The target surface covered here is a cluster of helices edged by loops and a strand, presenting aromatic rings, histidines and charges of both signs. It belongs to a DUF4326 domain-containing protein from Mycobacteriaceae, and the binder is a 63-residue minibinder with two helices joined by a loop.

Target sequence: MPERIQRKRTKGWKTPMCSCGCGTPARYVGRPGKWGNPFQVIETTPGHWSVIDENDVDYTEPPGGWTNKQRAMWKATGLYHNELVQWSEKHMMLPELRGHDLVCWCPLDSPCHADVLLHHANWDDAHA

Starting binder: RRRRKRRRLLRELYKQLRHKIDFFSEQMKKYGFDDDDDYKEVFRDFINFLKKFLIFKLKKIFA

Here is the predicted structure of the unmutated complex.
């Protein structure tokens, strides 16, 4: 089963080989890159997180920002999800991620756009 | 002429909607967003997502 992998800065860490047996490393889906999440979680003041896109549009709902970073990450993930399913070009490219492990910086216990990509790239239409 | 393509697209939309509901449920449980205060905000975001997705897809099907 393809999995989400957290990229780390620790000495000696390197991207593992994709578990699918393709002979190449797991796929990086962070920024910069076509699969990166343009909705960024930013600590705008200490202990407060906002969600701002690459055009400086602010999607932050609570005044001053969320005090729980995971809520901001959830919002950014949901915004990414909405964009992905509305844009036919990116949706049509999802098969290139099918079966591959995906790498990003987000902790595995936090919401991440890689969850969206993993799920949609590997969705089986056995529900037919 | 009748549009059999339209009926097929609507069936596909239903499957996609079910898929997104299941995904959302899994994510809420995985990240612990199903407690009382957090549930309301997170659930509202999910409902708004489904509405936008549905409107977008229906526009394409009936355009």
């Amino acid at each position: 089963m393809p999995e989400r992998i957290q990229r780390k800065r620790t000495k000696g860490w390197k991207t593992p080989m994709c578990s699918c047996g393709c002979g190449t490393p797991a796929r990086y889906v962070g920024r910069p890159g076509k699969w990166g999440n343009p909705f960024q979680v930013i600590e705008t003041t200490p202990g407060h997180w906002s969600v701002i896109d690459e055009n400086d549009v602010d999607y932050t709902e609570p005044p001053g920002g969320w005090t729980n970073k995971q809520r901001a990450m959830w919002k950014a993930t949901g915004l990414y999800h909405n964009e992905l399913v509305q844009w036919s070009e990116k949706h049509m490219m999802l098969p290139e991620l099918r079966g591959h492990d995906l790498v990003c910086w987000c902790p595995l216990d936090s919401p991440c756009h890689a969850d969206v990509l993993l799920h949609h790239a590997n969705w089986d239409d056995a529900h037919a | 002429r009748r549009r059999r393509k339209r009926r097929r697209l609507l069936r596909e939309l239903y499957k996609q909607l079910r898929h997104k509901i299941d995904f959302f449920s899994e994510q809420m449980k995985k990240y612990g967003f199903d407690d009382d205060d957090d549930y309301k905000e997170v659930f509202r975001d999910f409902i708004n997502f489904l509405k936008k997705f549905l409107i977008f897809k229906l526009k394409k099907i009936f355009a």

Structures and outcomes are all computed, so every statement about binding is a prediction, not a measurement. Each round changes the running best, which is initially the starting binder. Residues belong to the binder unless marked as the target's.

Round 1 makes D45G, which, per the model, probably lowers affinity. D45, in the second helix, forms a salt bridge with target K75, though it also lies near the like charge of target E61. The variant cannot be placed reliably, so the explanation is tentative: glycine gives up the bridge and tends to destabilize helices.

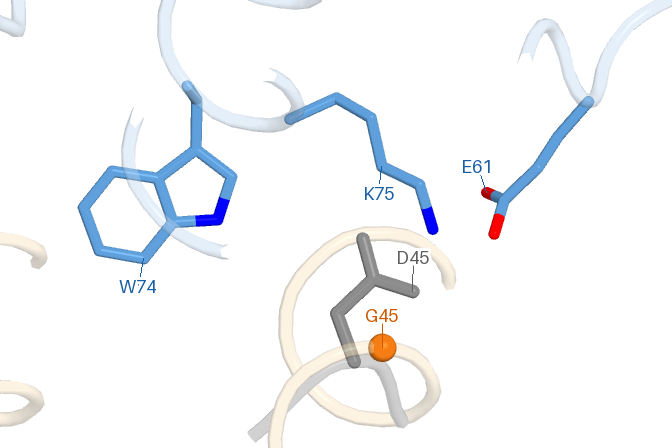
D45G beside target E61, W74 and K75, with the old side chain gray, the new one orange and target residues blue. The close-ups each come from a single predicted structure, whose polar contacts are dashed; a bond that most other predictions lack is treated as absent in the text.

Round 2 assesses R18L+H19K+F24L, all in the first helix, and the binder is predicted to perform like the running best. L24 leans on target W74 as the phenylalanine did, and L18 only grazes target W123. K19 stays against target H120 and W123, with a backbone hydrogen bond to target H119. Similar contacts fit a similar result, and the changes are not kept.

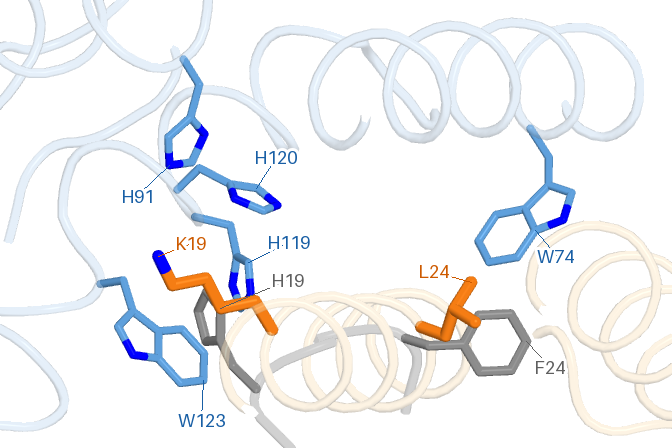
H19K and F24L with target W74, H119, H120 and W123.

Introduce K15G+F53Y in round 3 and you get a predicted improvement in binding. In the first helix, K15 rested against target W123 and A128, while glycine only brushes W123. In the second, F53 lay on target V85, while tyrosine just reaches target D125. These lighter contacts do not explain the gain, although elsewhere Y31 and V42 make new contacts with target W74. The pair becomes the running best.

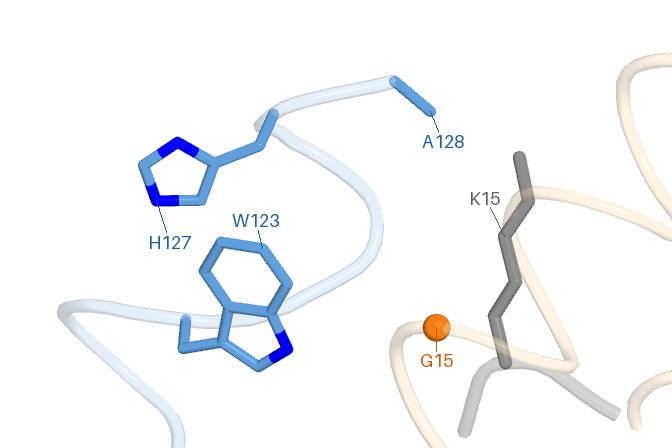
K15G near target W123, H127 and A128.

Round 4 compares K30I+D45Y+Y53W with the running best, and the prediction is far worse. K30, late in the first helix, sat near target R4, D45 bridged to target K75, and Y53 had little contact. The variant has no dependable placement. Replacing two charges with bulky neutral groups may suit this polar area poorly, but the three changes cannot be separated.

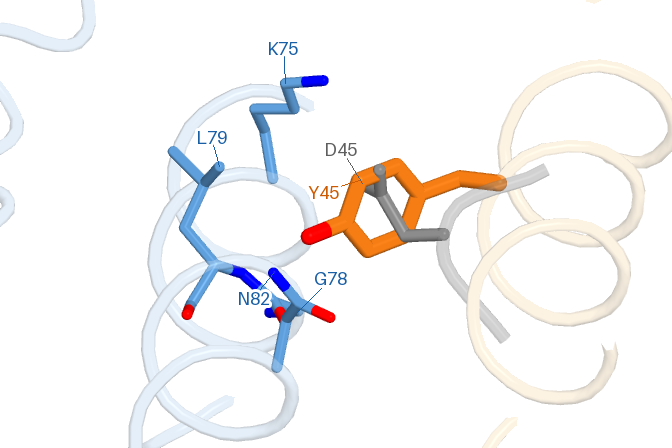
D45Y among target K75, G78, L79 and N82.

In round 5, the H19K+F49G variant's predicted affinity decreases. Position 19 touches target W123 either way. F49, in the second helix, spread across target H81, N82, V85 and H120, whereas glycine only skims the first three. Losing that broad nonpolar cover is the likelier cause, though it is not tested alone.

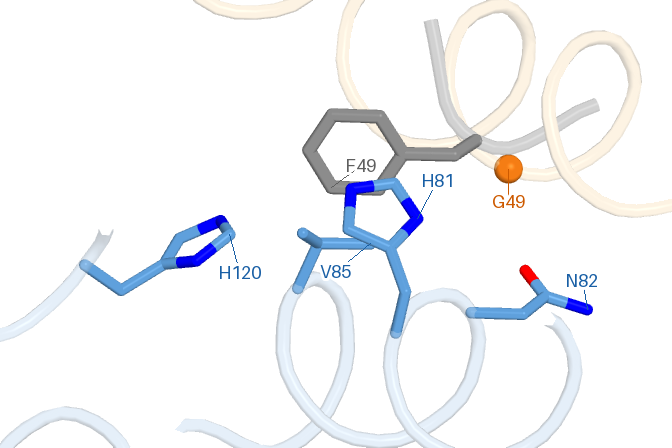
F49G facing target H81, N82, V85 and H120.

For V42I in round 6, the computed verdict is an impaired binder. This second-helix position still lies against target W74, but its backbone hydrogen bond to that residue disappears, and nearby D45 loses close contact with target K75 and G78. The extra carbon may nudge the helix out of place in this setting.

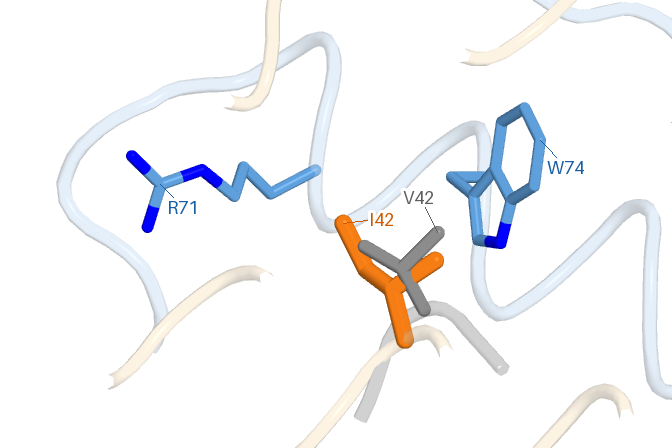
V42I next to target R71 and W74.

Round 7 makes K20M, which the model suggests leaves affinity about unchanged. The first-helix lysine lay along target H119 and H120, and methionine turns to target H81 and V85, a reasonable home for a nonpolar chain. H19 gains hydrogen bonds to target H119, while M28 and Y31 slip off target W74. Gains and losses appear to cancel, and K20 stays.

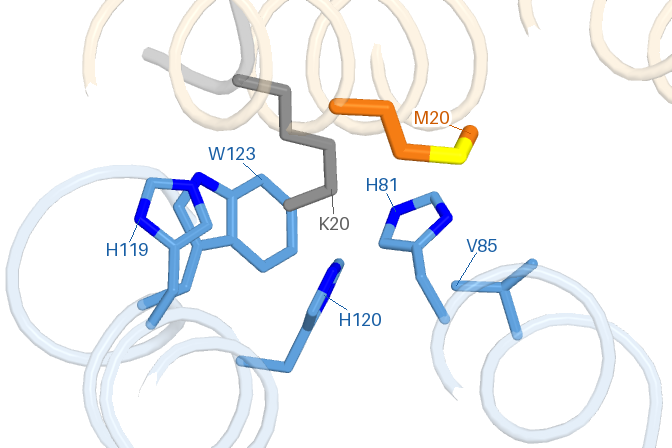
K20M with target H81, V85, H119 and H120.

Round 8 assesses K30W, and the binder is predicted to fall far short of the running best. Removing a positive charge near target R4 might seem helpful, yet the model finds no convincing arrangement for the variant. In the starting complex K30 pairs with target D115, so a flexible, charged chain may suit this spot better than a hydrophobic one. That would also fit round 4.

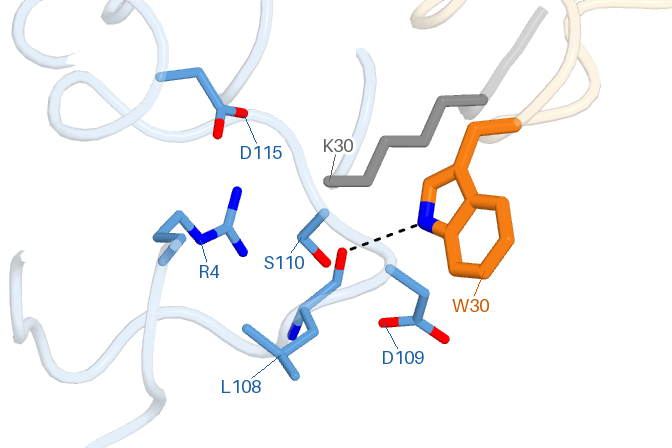
K30W near target R4, D109, S110 and D115.

Introduce Y31E+D38N+K57R in round 9 and predicted binding declines steeply. The loop residue Y31 hydrogen-bonded to target R4, D115 and the S110 backbone, with its ring against target W74 and P111. In the second helix, D38 paired with target R71, and K57 with target D125. The variant's position is uncertain. Glutamate in place of the ring, beside target acids, is a plausible culprit, but asparagine also gives up a salt bridge.

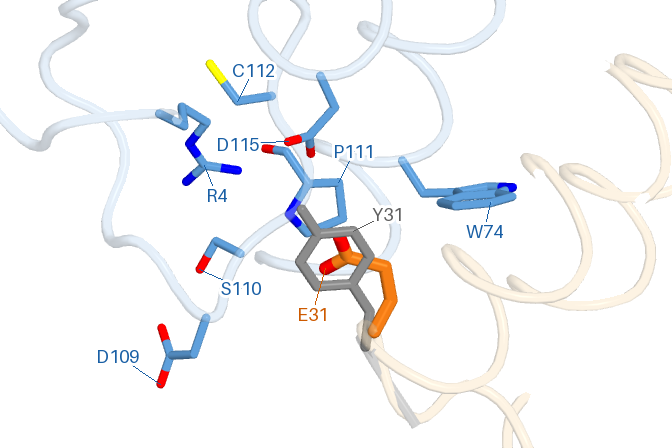
Y31E, laid onto the earlier design's pose, with target R4, W74, S110, P111 and D115.

Round 10 sets E41Q+N48S+Y53F, all in the second helix, against the running best, and the prediction is worse. Q41 keeps the hydrogen bond to target W66 and escapes repulsion from target E61, but loses the salt bridge to target R71. S48 gives up a faint contact with target N82, and F53 returns to target V85. The lost bridge may outweigh the relief.

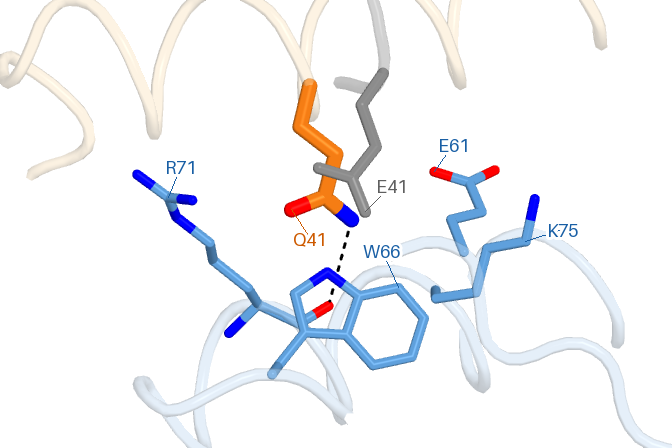
E41Q among target E61, W66, R71 and K75.

In round 11, the E12L+H19W+K52L variant's expected affinity drops. E12, in the first helix, had no lasting contact, H19 rested on target W123, and K52, in the second helix, brushed target N82, V85 and Q86. All three become more hydrophobic, but with no trustworthy model of the complex the cause remains open.

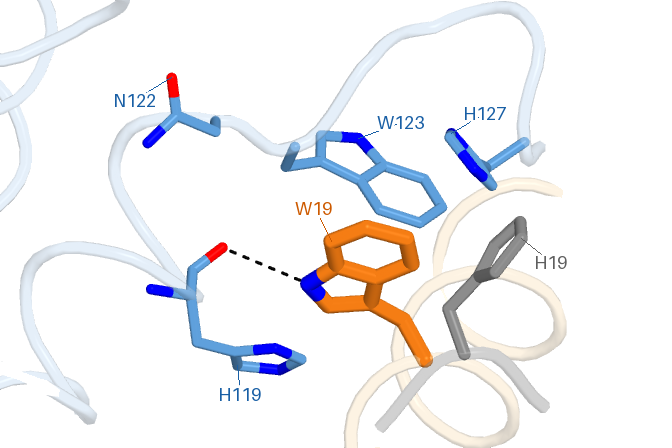
H19W beside target H119, N122, W123 and H127.

For E12W+Q16R+F33D in round 12, the computed verdict is a severely impaired binder. E12 was free of the target, and Q16 lay against target D125. F33, in the loop, nestled among target Q70, R71, W74 and P111. The variant cannot be positioned with confidence, but aspartate is a poor substitute for a ring in such a niche and may account for much of the loss.

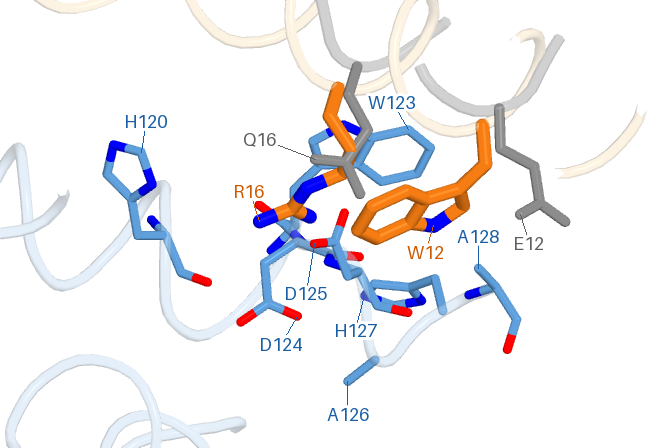
Q16R and E12W, laid onto the earlier design's pose, near target W123, D124, D125 and A128.

Round 13 makes K20R+E41K+K57Q, which, per the model, probably lowers affinity greatly. K20 lay along target H119 and H120, while E41 and K57 formed salt bridges with target R71 and D125. No reliable placement emerges. Neither bridge is possible with the new residues, and K41 would bring a like charge toward target R71, so electrostatics is a reasonable suspect.

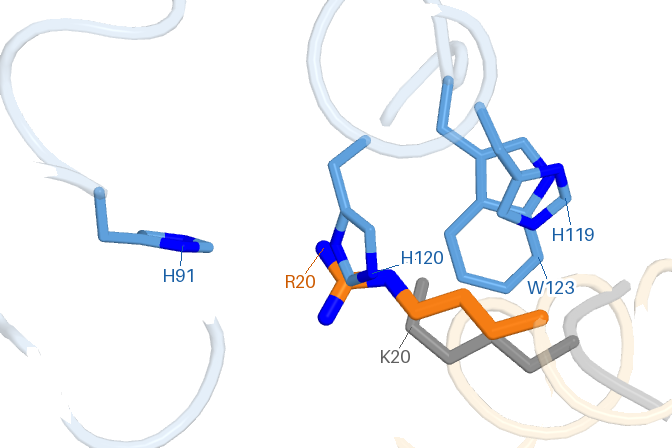
K20R near target H91, H119, H120 and W123.

Round 14 assesses M28L+D34E+V42I, and the binder is predicted to outperform the running best. L28, in the first helix, keeps methionine's contact with target W74, and loop position 34 stays clear of the target. I42 now touches target R71 as well as W74, and H19 gains hydrogen bonds to target H119. V42I alone was unfavorable, so context matters: leucine and isoleucine may fit around the tryptophan better together. All three changes are kept.

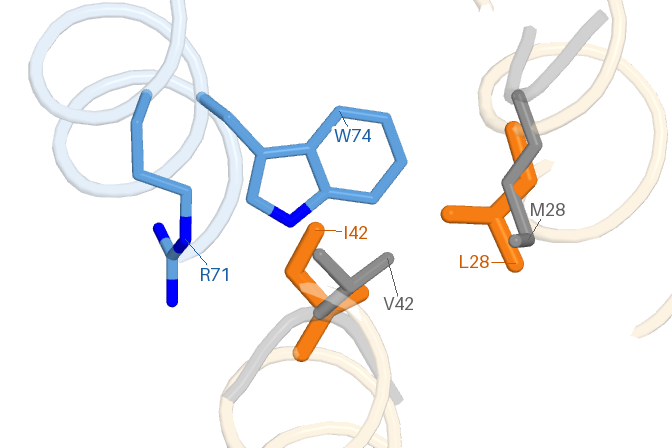
V42I and M28L around target R71 and W74.

Introduce K20Q+Q27E+L28R in round 15 and the result is a large predicted decline in binding. In this first helix, K20 hydrogen-bonded to target Q86, Q27 lay against target W74 and D115, and L28 against the same tryptophan. The variant's placement is doubtful. Glutamate would face an acid, and arginine would put a charge into a nonpolar contact, so either could hurt.

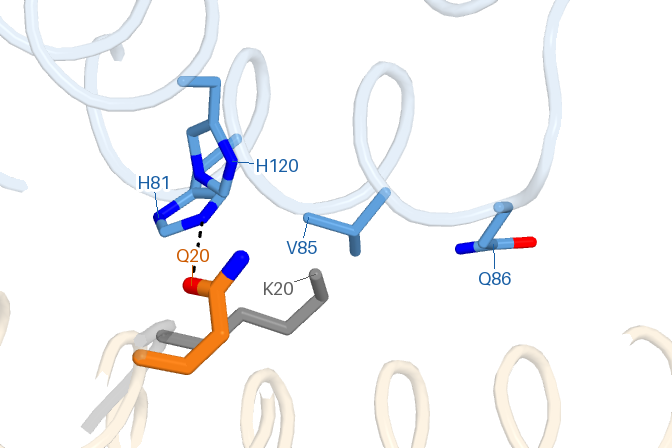
K20Q with target H81, V85, Q86 and H120.

Round 16 compares H19K alone with the running best, and the prediction is better. Lysine keeps a backbone hydrogen bond to target H119 and contact with target H120 and W123, while histidine's other bonds to H119 go. D22 also settles against target W123. A flexible chain may lie more easily along these rings, though the contacts give no clear reason. The change is kept. In rounds 2 and 5, other changes or a different background may have hidden its benefit.

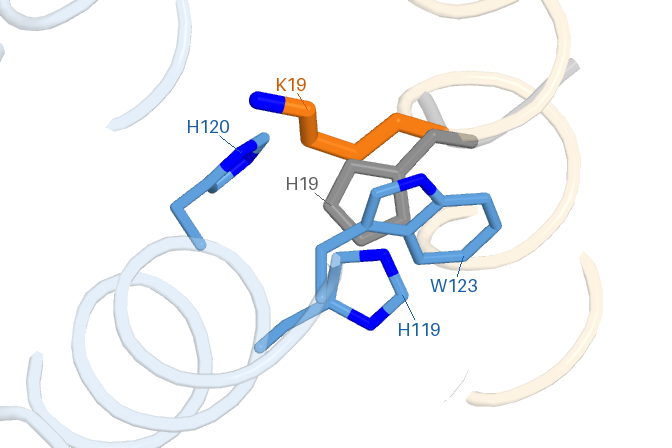
H19K against target H119, H120 and W123.

In round 17, the F33L variant's predicted affinity falls sharply. Phenylalanine touched target Q70, R71 and W74, whereas leucine reaches only W74. Hydrophobicity alone is apparently not enough here, and the niche seems to need a broad, flat ring, which also fits round 12.

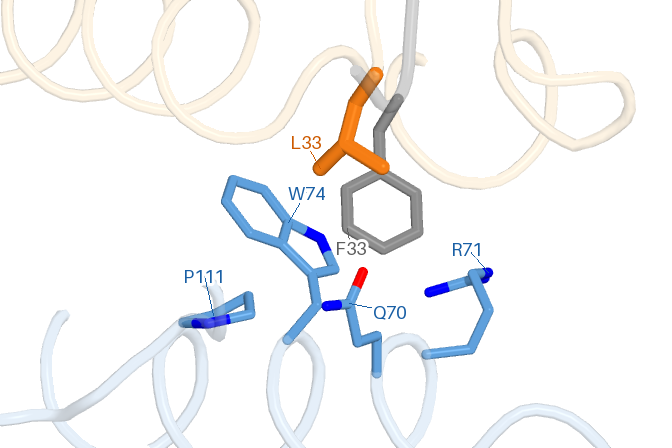
F33L among target Q70, R71, W74 and P111.

For L9G+Q27M+D37R in round 18, the computed verdict is an improved binder. Positions 9 and 37, in the first and second helices, make no lasting target contact before or after. M27 keeps glutamine's contacts with target W74 and D115 and adds target T77. Extra nonpolar contact is the most visible explanation, though indirect effects of the other two changes are possible. All three are kept.

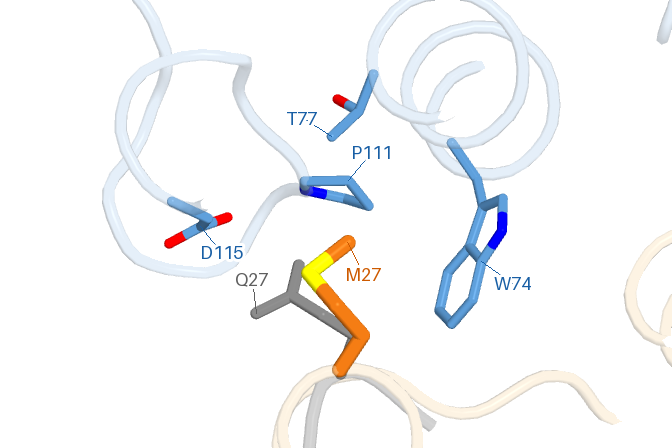
Q27M beside target W74, T77, P111 and D115.

This design is the overall best, predicted to bind far better than the start, with a confidently modelled interface. It carries L9G+K15G+H19K+Q27M+M28L+D34E+D37R+V42I+F53Y.

Final binder: RRRRKRRRGLRELYGQLRKKIDFFSEMLKKYGFEDDRDYKEIFRDFINFLKKYLIFKLKKIFA

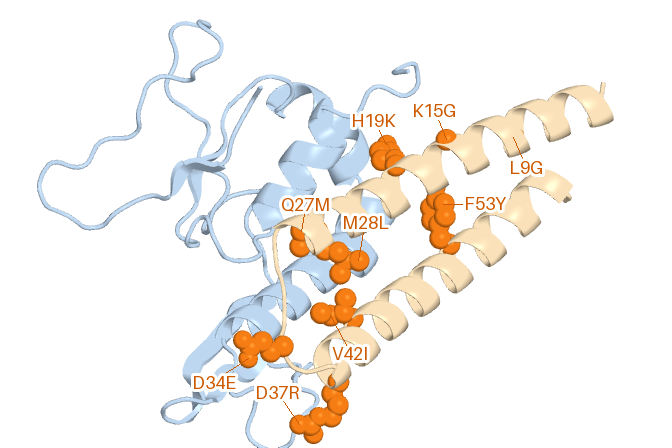
The whole final complex, with the target pale blue, the binder pale orange and side chains that differ from the start as orange spheres.

The predictions favor a binder that surrounds target W74 with nonpolar side chains, here F24, M27, L28 and I42, chosen as a set because one position's preference can depend on the others. The loop is best served by aromatic rings, with F33 against target Q70, R71 and W74, and Y31 hydrogen-bonding to target R4, S110 and D115. F23 and F49 cover the area around target H81, and K19 lies along target H120 and W123.

Around that core the predictions favor matched charges: K30 for target D115, acids at 38 and 41 for target R71, and D45 for target K75. The clearest things to avoid are a smaller side chain at 33, tryptophan at 30 and glycine at 45. Combined changes also argue, less directly, against stripping the rings from 31 or 49, reversing the charge at 41, or placing charges at 27 and 28.